Designing a minibinder against a DUF3562 protein

The target is a DUF3562 domain-containing protein from Micrococcales.

Target sequence: MSLEEELKAVAKVVDRLAERFPHIPRASIERAVLDEHTALDGSPIRDFVPVLVERGARGRLRGHAASGDA

Starting binder: SKVLRLLRKLKKEYESSQPLIAELIDVFIDWWELIENGEYDDEDNVFSREEMLYTMRKALKMLSKFSPIAKEAYEAFLEEEAQ

Modelled complex:
Amino acid sequence: MSLEEELKAVAKVVDRLAERFPHIPRASIERAVLDEHTALDGSPIRDFVPVLVERGARGRLRGHAASGDA
Amino acid sequence: SKVLRLLRKLKKEYESSQPLIAELIDVFIDWWELIENGEYDDEDNVFSREEMLYTMRKALKMLSKFSPIAKEAYEAFLEEEAQ
């Protein structure tokens, strides 16, 4: 999988998570996805990075008390 | 099920040496549970049945070249998928 294909797949993860969590701001979803994607830098199993990103980001969103709580 | 039993065994094989592969297998365990229960409409599931099956097949085929447990899991997966 090329980097371009990987980035497109990760972008689709954002879109799908936004559909599943319509009450969470898109910016929060994007941040969770970015954090998980960055954590996988250097992983040799690049073909499965979007799957792992989705799992990690979804876990963050479920555990997130919604955003921005003081 | 035979696929779930083998996936759990495969996860244990990798969890010390290749934690990222073990995490991927853990995703597949959760996905196979959805598939077996017919719960494709789970609110939190963002992948279609076809996407899940394709991804699992690709990964198990790759791992089967290096792990006899993965080869057994791959064969069980193909048998169940054909039904």
């Amino acid at each position: 999988m090329s980097l371009e294909e990987e980035l497109k797949a990760v972008a689709k993860v954002v879109d799908r998570l936004a559909e599943r969590f319509p009450h969470i701001p898109r910016a929060s979803i994007e941040r969770a996805v970015l954090d998980e994607h960055t954590a996988l830098d250097g992983s040799p199993i690049r073909d499965f990075v979007p799957v792992l990103v989705e799992r990690g980001a979804r876990g963050r969103l479920r555990g997130h008390a919604a955003s921005g709580d003081a | 099920s035979k696929v779930l039993r083998l996936l759990r065994k495969l996860k244990k094989e990798y969890e010390s040496s290749q934690p990222l592969i073990a995490e991927l297998i853990d995703v597949f365990i959760d996905w196979w549970e959805l598939i077996e229960n017919g719960e494709y409409d789970d609110e939190d599931n963002v992948f279609s049945r076809e996407e899940m099956l394709y991804t699992m097949r690709k990964a198990l085929k790759m791992l089967s070249k290096f792990s006899p447990i993965a080869k057994e899991a791959y064969e069980a997966f193909l048998e169940e998928e054909a039904q």

All structures and binding effects here are computed rather than measured, and they may be mistaken.

1. The first mutant carries L20→D, E23→A and E81→A. In binder helix 2, L20 rests against target L40, I45 and L52, and E23 against L52; E81, in helix 4, has no lasting contact. The mutant is expected to be a stronger binder than the starting design and becomes the incumbent, the base for further mutations. D20 hydrogen-bonds to target S43 and still meets I45, which binder I21 now also reaches, while A23 only grazes L52. Giving the serine a polar partner may repay the lost hydrophobic contact, though no mutation can be credited alone.

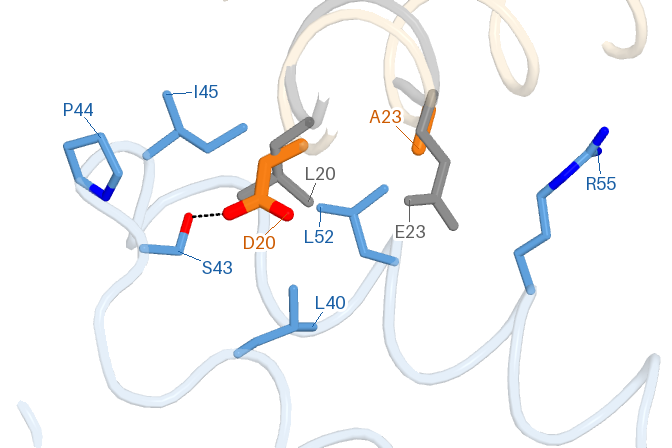
L20→D and E23→A near target S43, I45 and L52, with old side chains gray, new ones orange and target residues blue. Here and below, any dashes link polar atoms that lie close in one sampled model; the text goes by what most predictions agree on, which may be fewer bonds.

2. L24→I, V27→W and D30→N all alter helix 2. Binder L24 sits against target I45, F48, V51 and L52, V27 meets V51 and R55, and D30 forms a salt bridge with R55. This is predicted to weaken binding greatly, so the incumbent stays. No reliable complex emerges. Tryptophan may be too large for the valine's space, and asparagine lacks the charge that pairs with arginine.

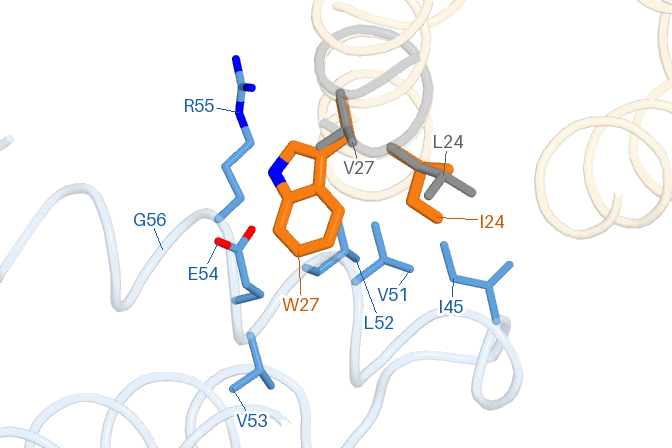
V27→W and L24→I overlaid on the earlier pose, near target I45, V51, L52 and R55.

3. Next come I21→V, E33→T and L34→M in helix 2, with E43→Q in the following loop. Binder I21 touches target I45, E43 has a backbone hydrogen bond to target R20, and the other two make no consistent contact. A stronger binder is expected, and all four mutations carry forward. V21 keeps I45, Q43's backbone bond goes to target R62, and binder K58 stops packing against target D47. These shifts do not clearly explain the gain.

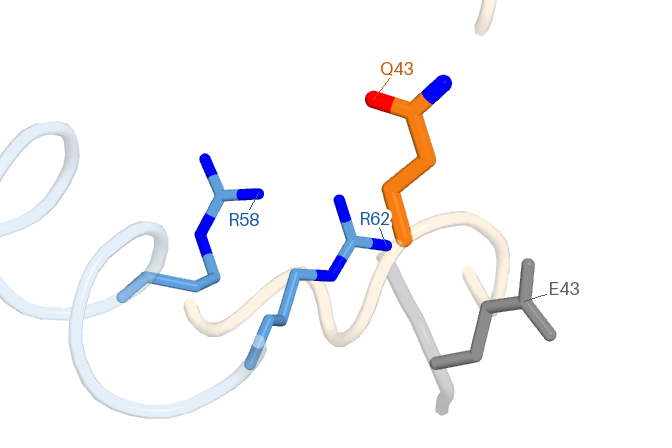
E43→Q near target R58 and R62, with the old binder overlaid on the new pose.

4. V21→L, D44→N and E51→D span three parts of the binder. V21 touches target I45, loop residue D44 meets target F21 and pairs with R62, and E51 in helix 3 pairs with target R16. The mutant is expected to be a much weaker binder and is dropped. L21 still reaches I45 and N44 makes a backbone hydrogen bond to target R20, but both salt bridges vanish. Probably asparagine lacks the charge and aspartate the reach.

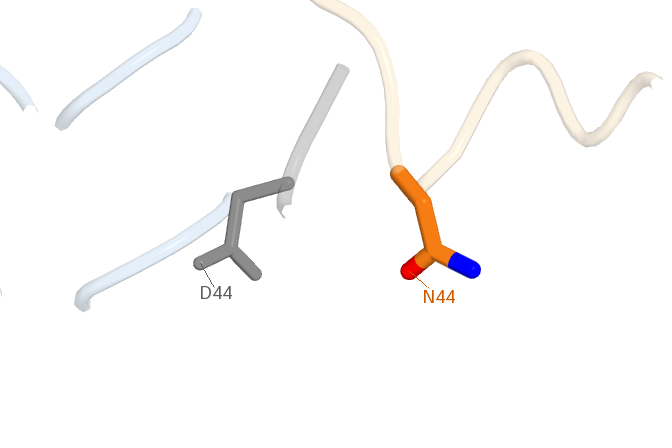
D44→N, with the old binder overlaid on the new pose.

5. D44→E and F47→Y in the loop join A59→V and M62→F in helix 3. Binder D44 contacts target F21 and R62, F47 lies against target E54, and A59 and M62 both touch target F48. Together they are predicted to weaken binding sharply, and none is kept. The binder's placement is uncertain, but bulkier side chains may crowd F48.

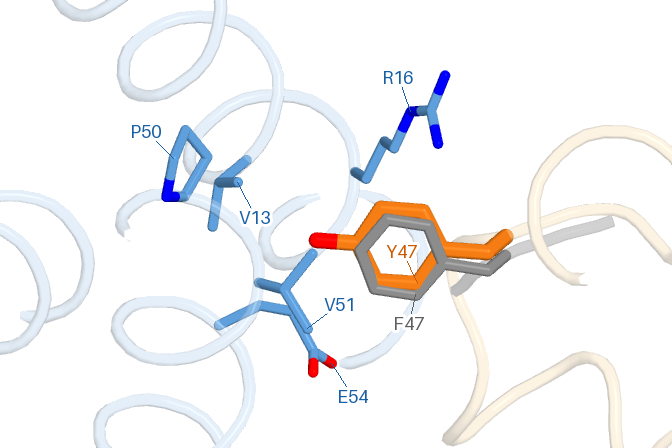
F47→Y overlaid on the earlier pose, near target R16, V51 and E54.

6. This mutant combines D20→L, A23→I and F47→K. Binder D20 engages target S43 and I45, A23 brushes L52, and F47 leans on E54. It is expected to be a far weaker binder than the incumbent, which remains. With no dependable structure to inspect, losing the serine's hydrogen-bond partner and the loop's aromatic ring are only plausible causes.

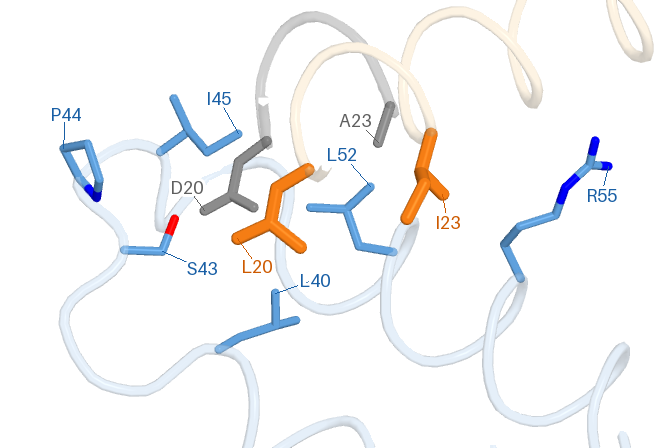
D20→L and A23→I beside target S43, I45 and L52.

7. Q18→H, L24→M, Q43→D and M62→E arrive together. Binder loop residue Q18 has no regular partner, L24 touches target I45, F48 and V51, Q43 has its backbone bond to target R62, and M62 touches F48. The set is predicted to weaken binding severely and is discarded. The model settles on no clear arrangement. A charged glutamate may be a poor neighbor for the nonpolar F48 ring.

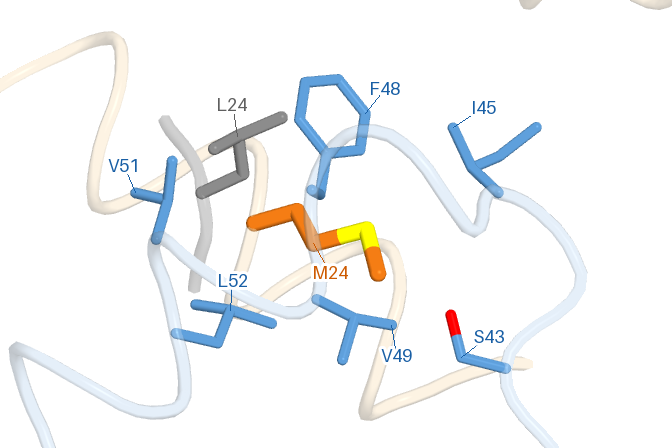
L24→M among target I45, F48, V51 and L52.

8. With Q18→I, V27→D and M62→L, the binder changes a loop residue without stable contacts, the valine against target V51 and R55, and the methionine against target F48. A much weaker binder is expected, leaving the incumbent in place. The new contacts cannot be read reliably. Aspartate could in principle pair with R55, but burying its charge against V51 probably costs more.

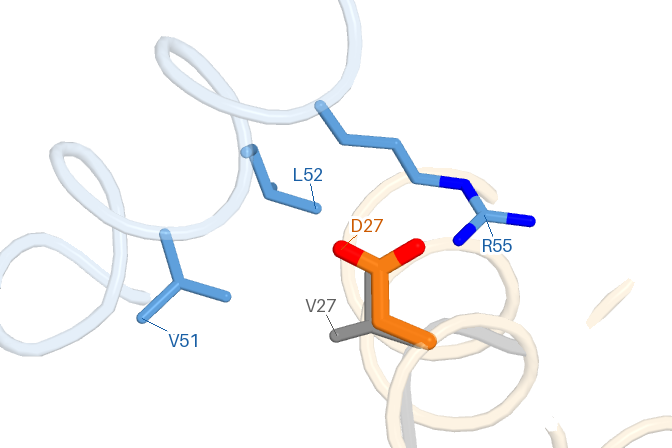
V27→D overlaid on the earlier pose, near target V51, L52 and R55.

9. D42→A lies in the loop, and A59→G and F66→H in helix 3. Of these binder residues, only A59 consistently touches the target, at F48. The combination is predicted to strengthen binding and becomes the incumbent. G59 only skims F48, and binder L24 loses target V51. Meanwhile target R20 gains a backbone hydrogen bond from binder D41, plus packing and a salt bridge from D44. A better-seated loop may explain the gain, though which mutation brings it about is unknown.

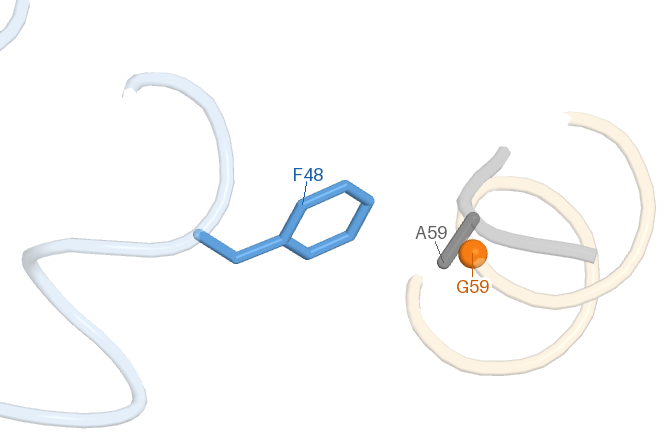
A59→G next to target F48.

10. D30→N, E51→A and T55→S replace the binder's salt-bridge partners for target R55 and R16, and a helix 3 threonine against target F48. This is expected to be a much weaker binder and is set aside. N30 and A51 lose their contacts, and S55 hardly reaches F48. New salt bridges, from binder D26 to target R55 and binder K58 to target D47, apparently cannot make up the difference.

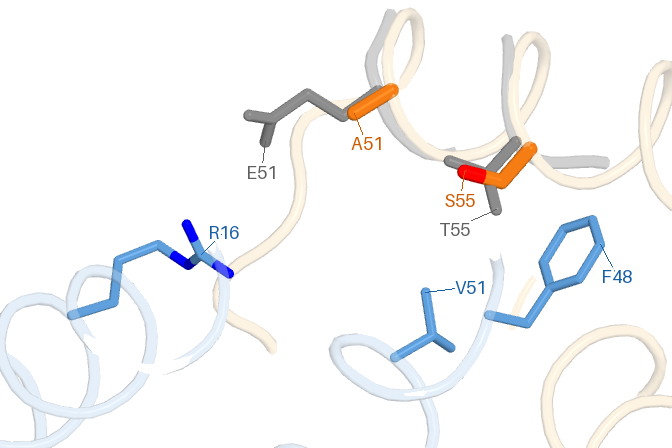
T55→S and E51→A with target R16, F48 and V51.

11. Here W31→F in helix 2 accompanies Q43→E and N45→G in the loop. Binder W31 touches target V51, Q43 now has a backbone bond to target R58, and N45 grazes R20 and R58. The mutations are predicted to weaken binding greatly, and the incumbent holds. F31 keeps V51, but E43 loses its contact, G45 merely brushes target R16, and binder D41 and D44 lose contacts around target R20 and F21. Glycine's flexibility or another negative charge may unsettle this acidic loop.

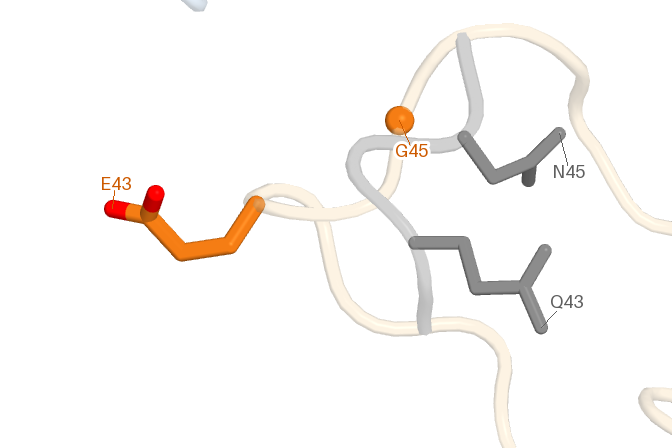
Q43→E and N45→G, with the old binder overlaid on the new pose.

12. The mutations are A23→M, L24→I and N45→W. Binder A23 lightly touches target L52 and R55, L24 sits against I45 and F48, and N45 skirts R20 and R58. A far weaker binder is expected, so nothing carries forward. No convincing bound structure appears. Added bulk could be responsible, as could isoleucine's branch close to the helix backbone.

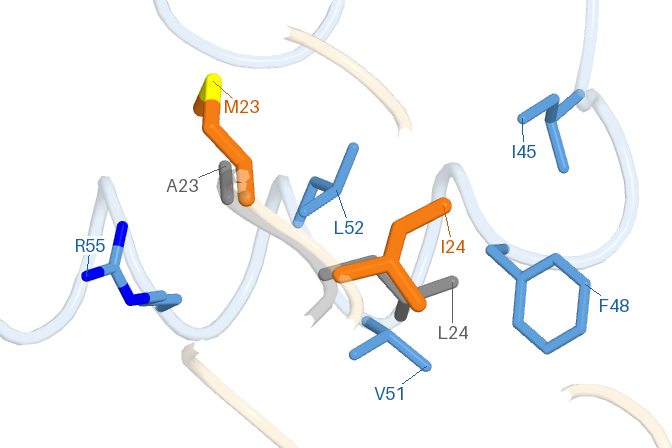
L24→I and A23→M facing target I45, F48, L52 and R55.

13. D20→Y, A23→W, D26→Q and Q43→W add three aromatic side chains. Binder D20 engages target S43 and I45, A23 grazes L52 and R55, D26 in helix 2 grazes R55, and Q43 bonds to R58. The set is predicted to weaken binding substantially and is rejected. Y20 moves onto target L40 and P44, and W23 covers L52 and R55, while Q26 and W43 find no lasting partner. Binder positions 20, 21 and 24 all lose target I45, which, with the missing S43 bond, may outweigh the new packing.

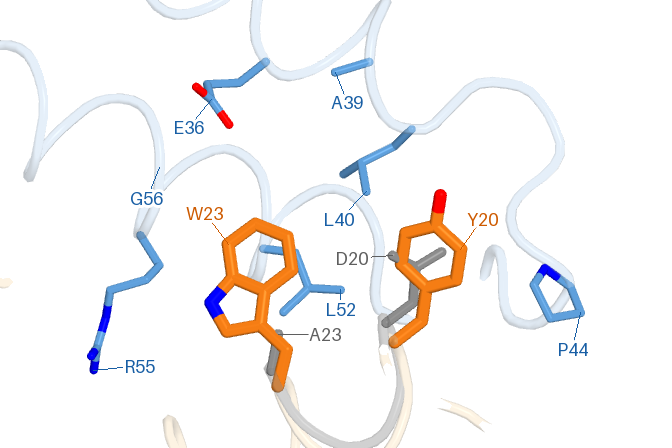
D20→Y and A23→W near target L40, P44, L52 and R55.

14. This mutant has V21→L, L24→I, Q43→V and F47→D. Binder V21 and L24 share target I45, L24 also meets F48, Q43 bonds to R58, and F47 rests on E54. It is expected to be a much weaker binder, and the incumbent stands. Its position on the target is unresolved, but an aspartate beside target E54 could repel that like charge.

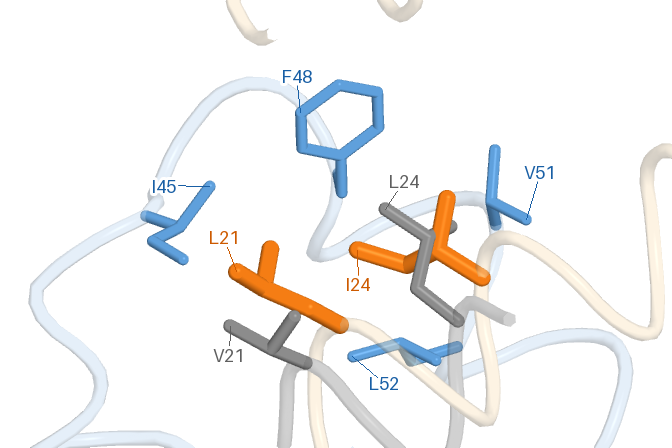
L24→I and V21→L beside target I45, F48, V51 and L52.

15. L24→F, V27→W and Q43→Y place rings where binder L24 meets target I45 and F48, V27 meets V51 and R55, and Q43 bonds to R58. They are predicted to weaken binding sharply and are not retained. There is no trustworthy complex, perhaps because large rings hold helix 2 away from the target.

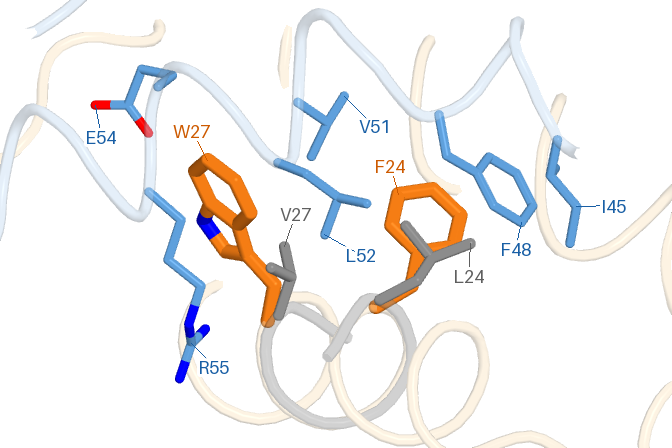
L24→F and V27→W with target I45, F48, V51 and R55.

16. N45→Y, T55→I and G59→M enlarge three binder residues. N45 is in light contact with target R20 and R58, T55 rests against target F48, and G59 just reaches that ring. The result is expected to be a far weaker binder, so the incumbent is unchanged. Y45 gains a backbone bond to R20 and lies against R58, I55 touches target F48 and V51, and M59 meets F48. However, binder V27 loses V51, D41 loses R20, and Q43 switches from R58 to R20. The extra bulk may displace more useful contacts.

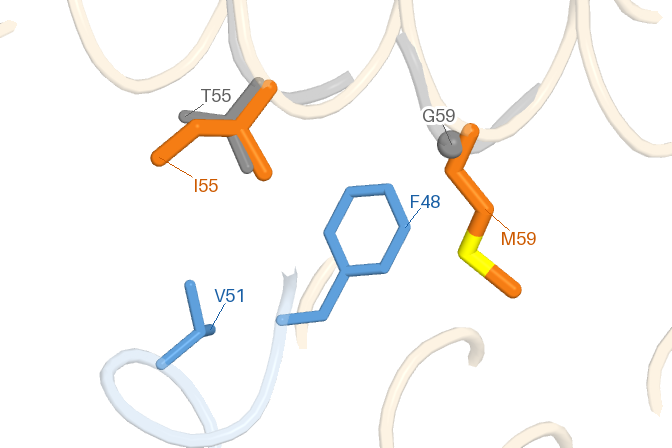
T55→I and G59→M around target F48 and V51.

17. D20→F, A23→F and L24→M in helix 2 come with K58→R in helix 3. Binder D20 engages target S43 and I45, A23 brushes L52 and R55, L24 meets I45 and F48, and K58 touches F48. This is predicted to weaken binding greatly and is dropped. F20 spreads over target L40, S43, P44, I45, V49 and L52, F23 covers L52 and R55, and the new arginine pairs with target D47. Yet the S43 hydrogen bond disappears, binder V21 and M24 miss I45, and V27 loses target V51. The rings seem to gain surface at their neighbors' expense.

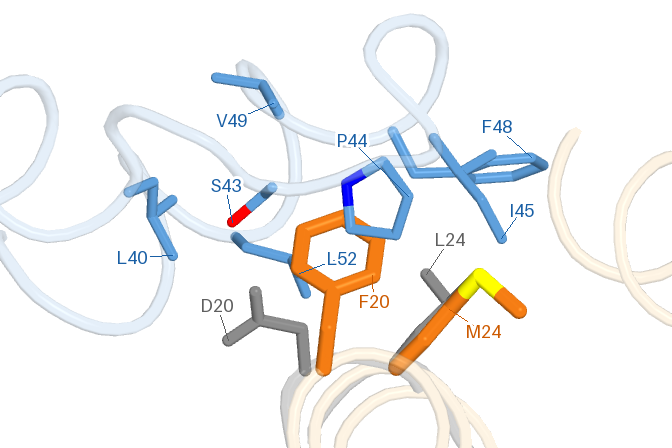
D20→F and L24→M among target L40, S43, I45, F48 and L52.

The best design is mutant 9, which accumulates the mutations of mutants 1, 3 and 9 and is expected to be a much stronger binder than the start, with a confidently modelled interface.

Final binder: SKVLRLLRKLKKEYESSQPDVAALIDVFIDWWTMIENGEYDAQDNVFSREEMLYTMRKGLKMLSKHSPIAKEAYEAFLEEAAQ

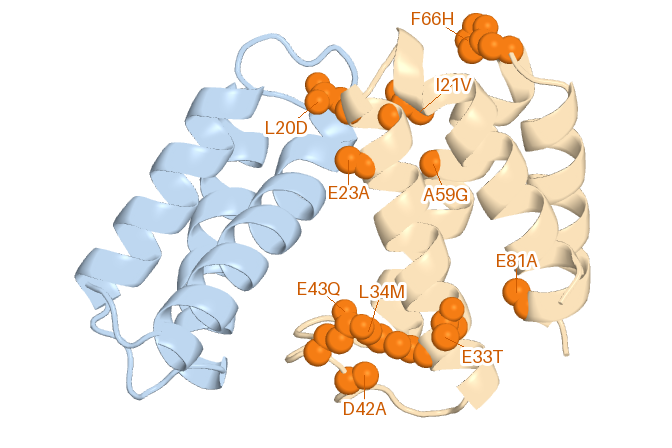
The final complex, with the target pale blue, the binder pale orange and side chains that differ from the start as orange spheres.

Against this target, the predictions favor moderately sized side chains over its hydrophobic I45, F48 and V51. Binder V21, L24 and V27 supply them from helix 2, alongside the larger W31, while T55, K58 and M62 surround target F48 from helix 3. Around that core, they favor well-placed acids on the binder: D20 for target S43, D30 for R55, D44 for R20 and R62, and the longer E51 for R16. The binder loop adds backbone hydrogen bonds to target arginines and sets V46 and F47 against target E54.

The predictions disfavor large rings at binder positions 20, 23, 24 and 27, added bulk at 59, acids at 27, 47 or 62, and neutralizing or shortening the salt-bridging acids. Even conservative replacements of L24 appear only in mutants predicted to bind far more weakly. Because every mutant carries several mutations, these are patterns rather than isolated effects, but they suggest that preserving the fit matters more than covering extra surface.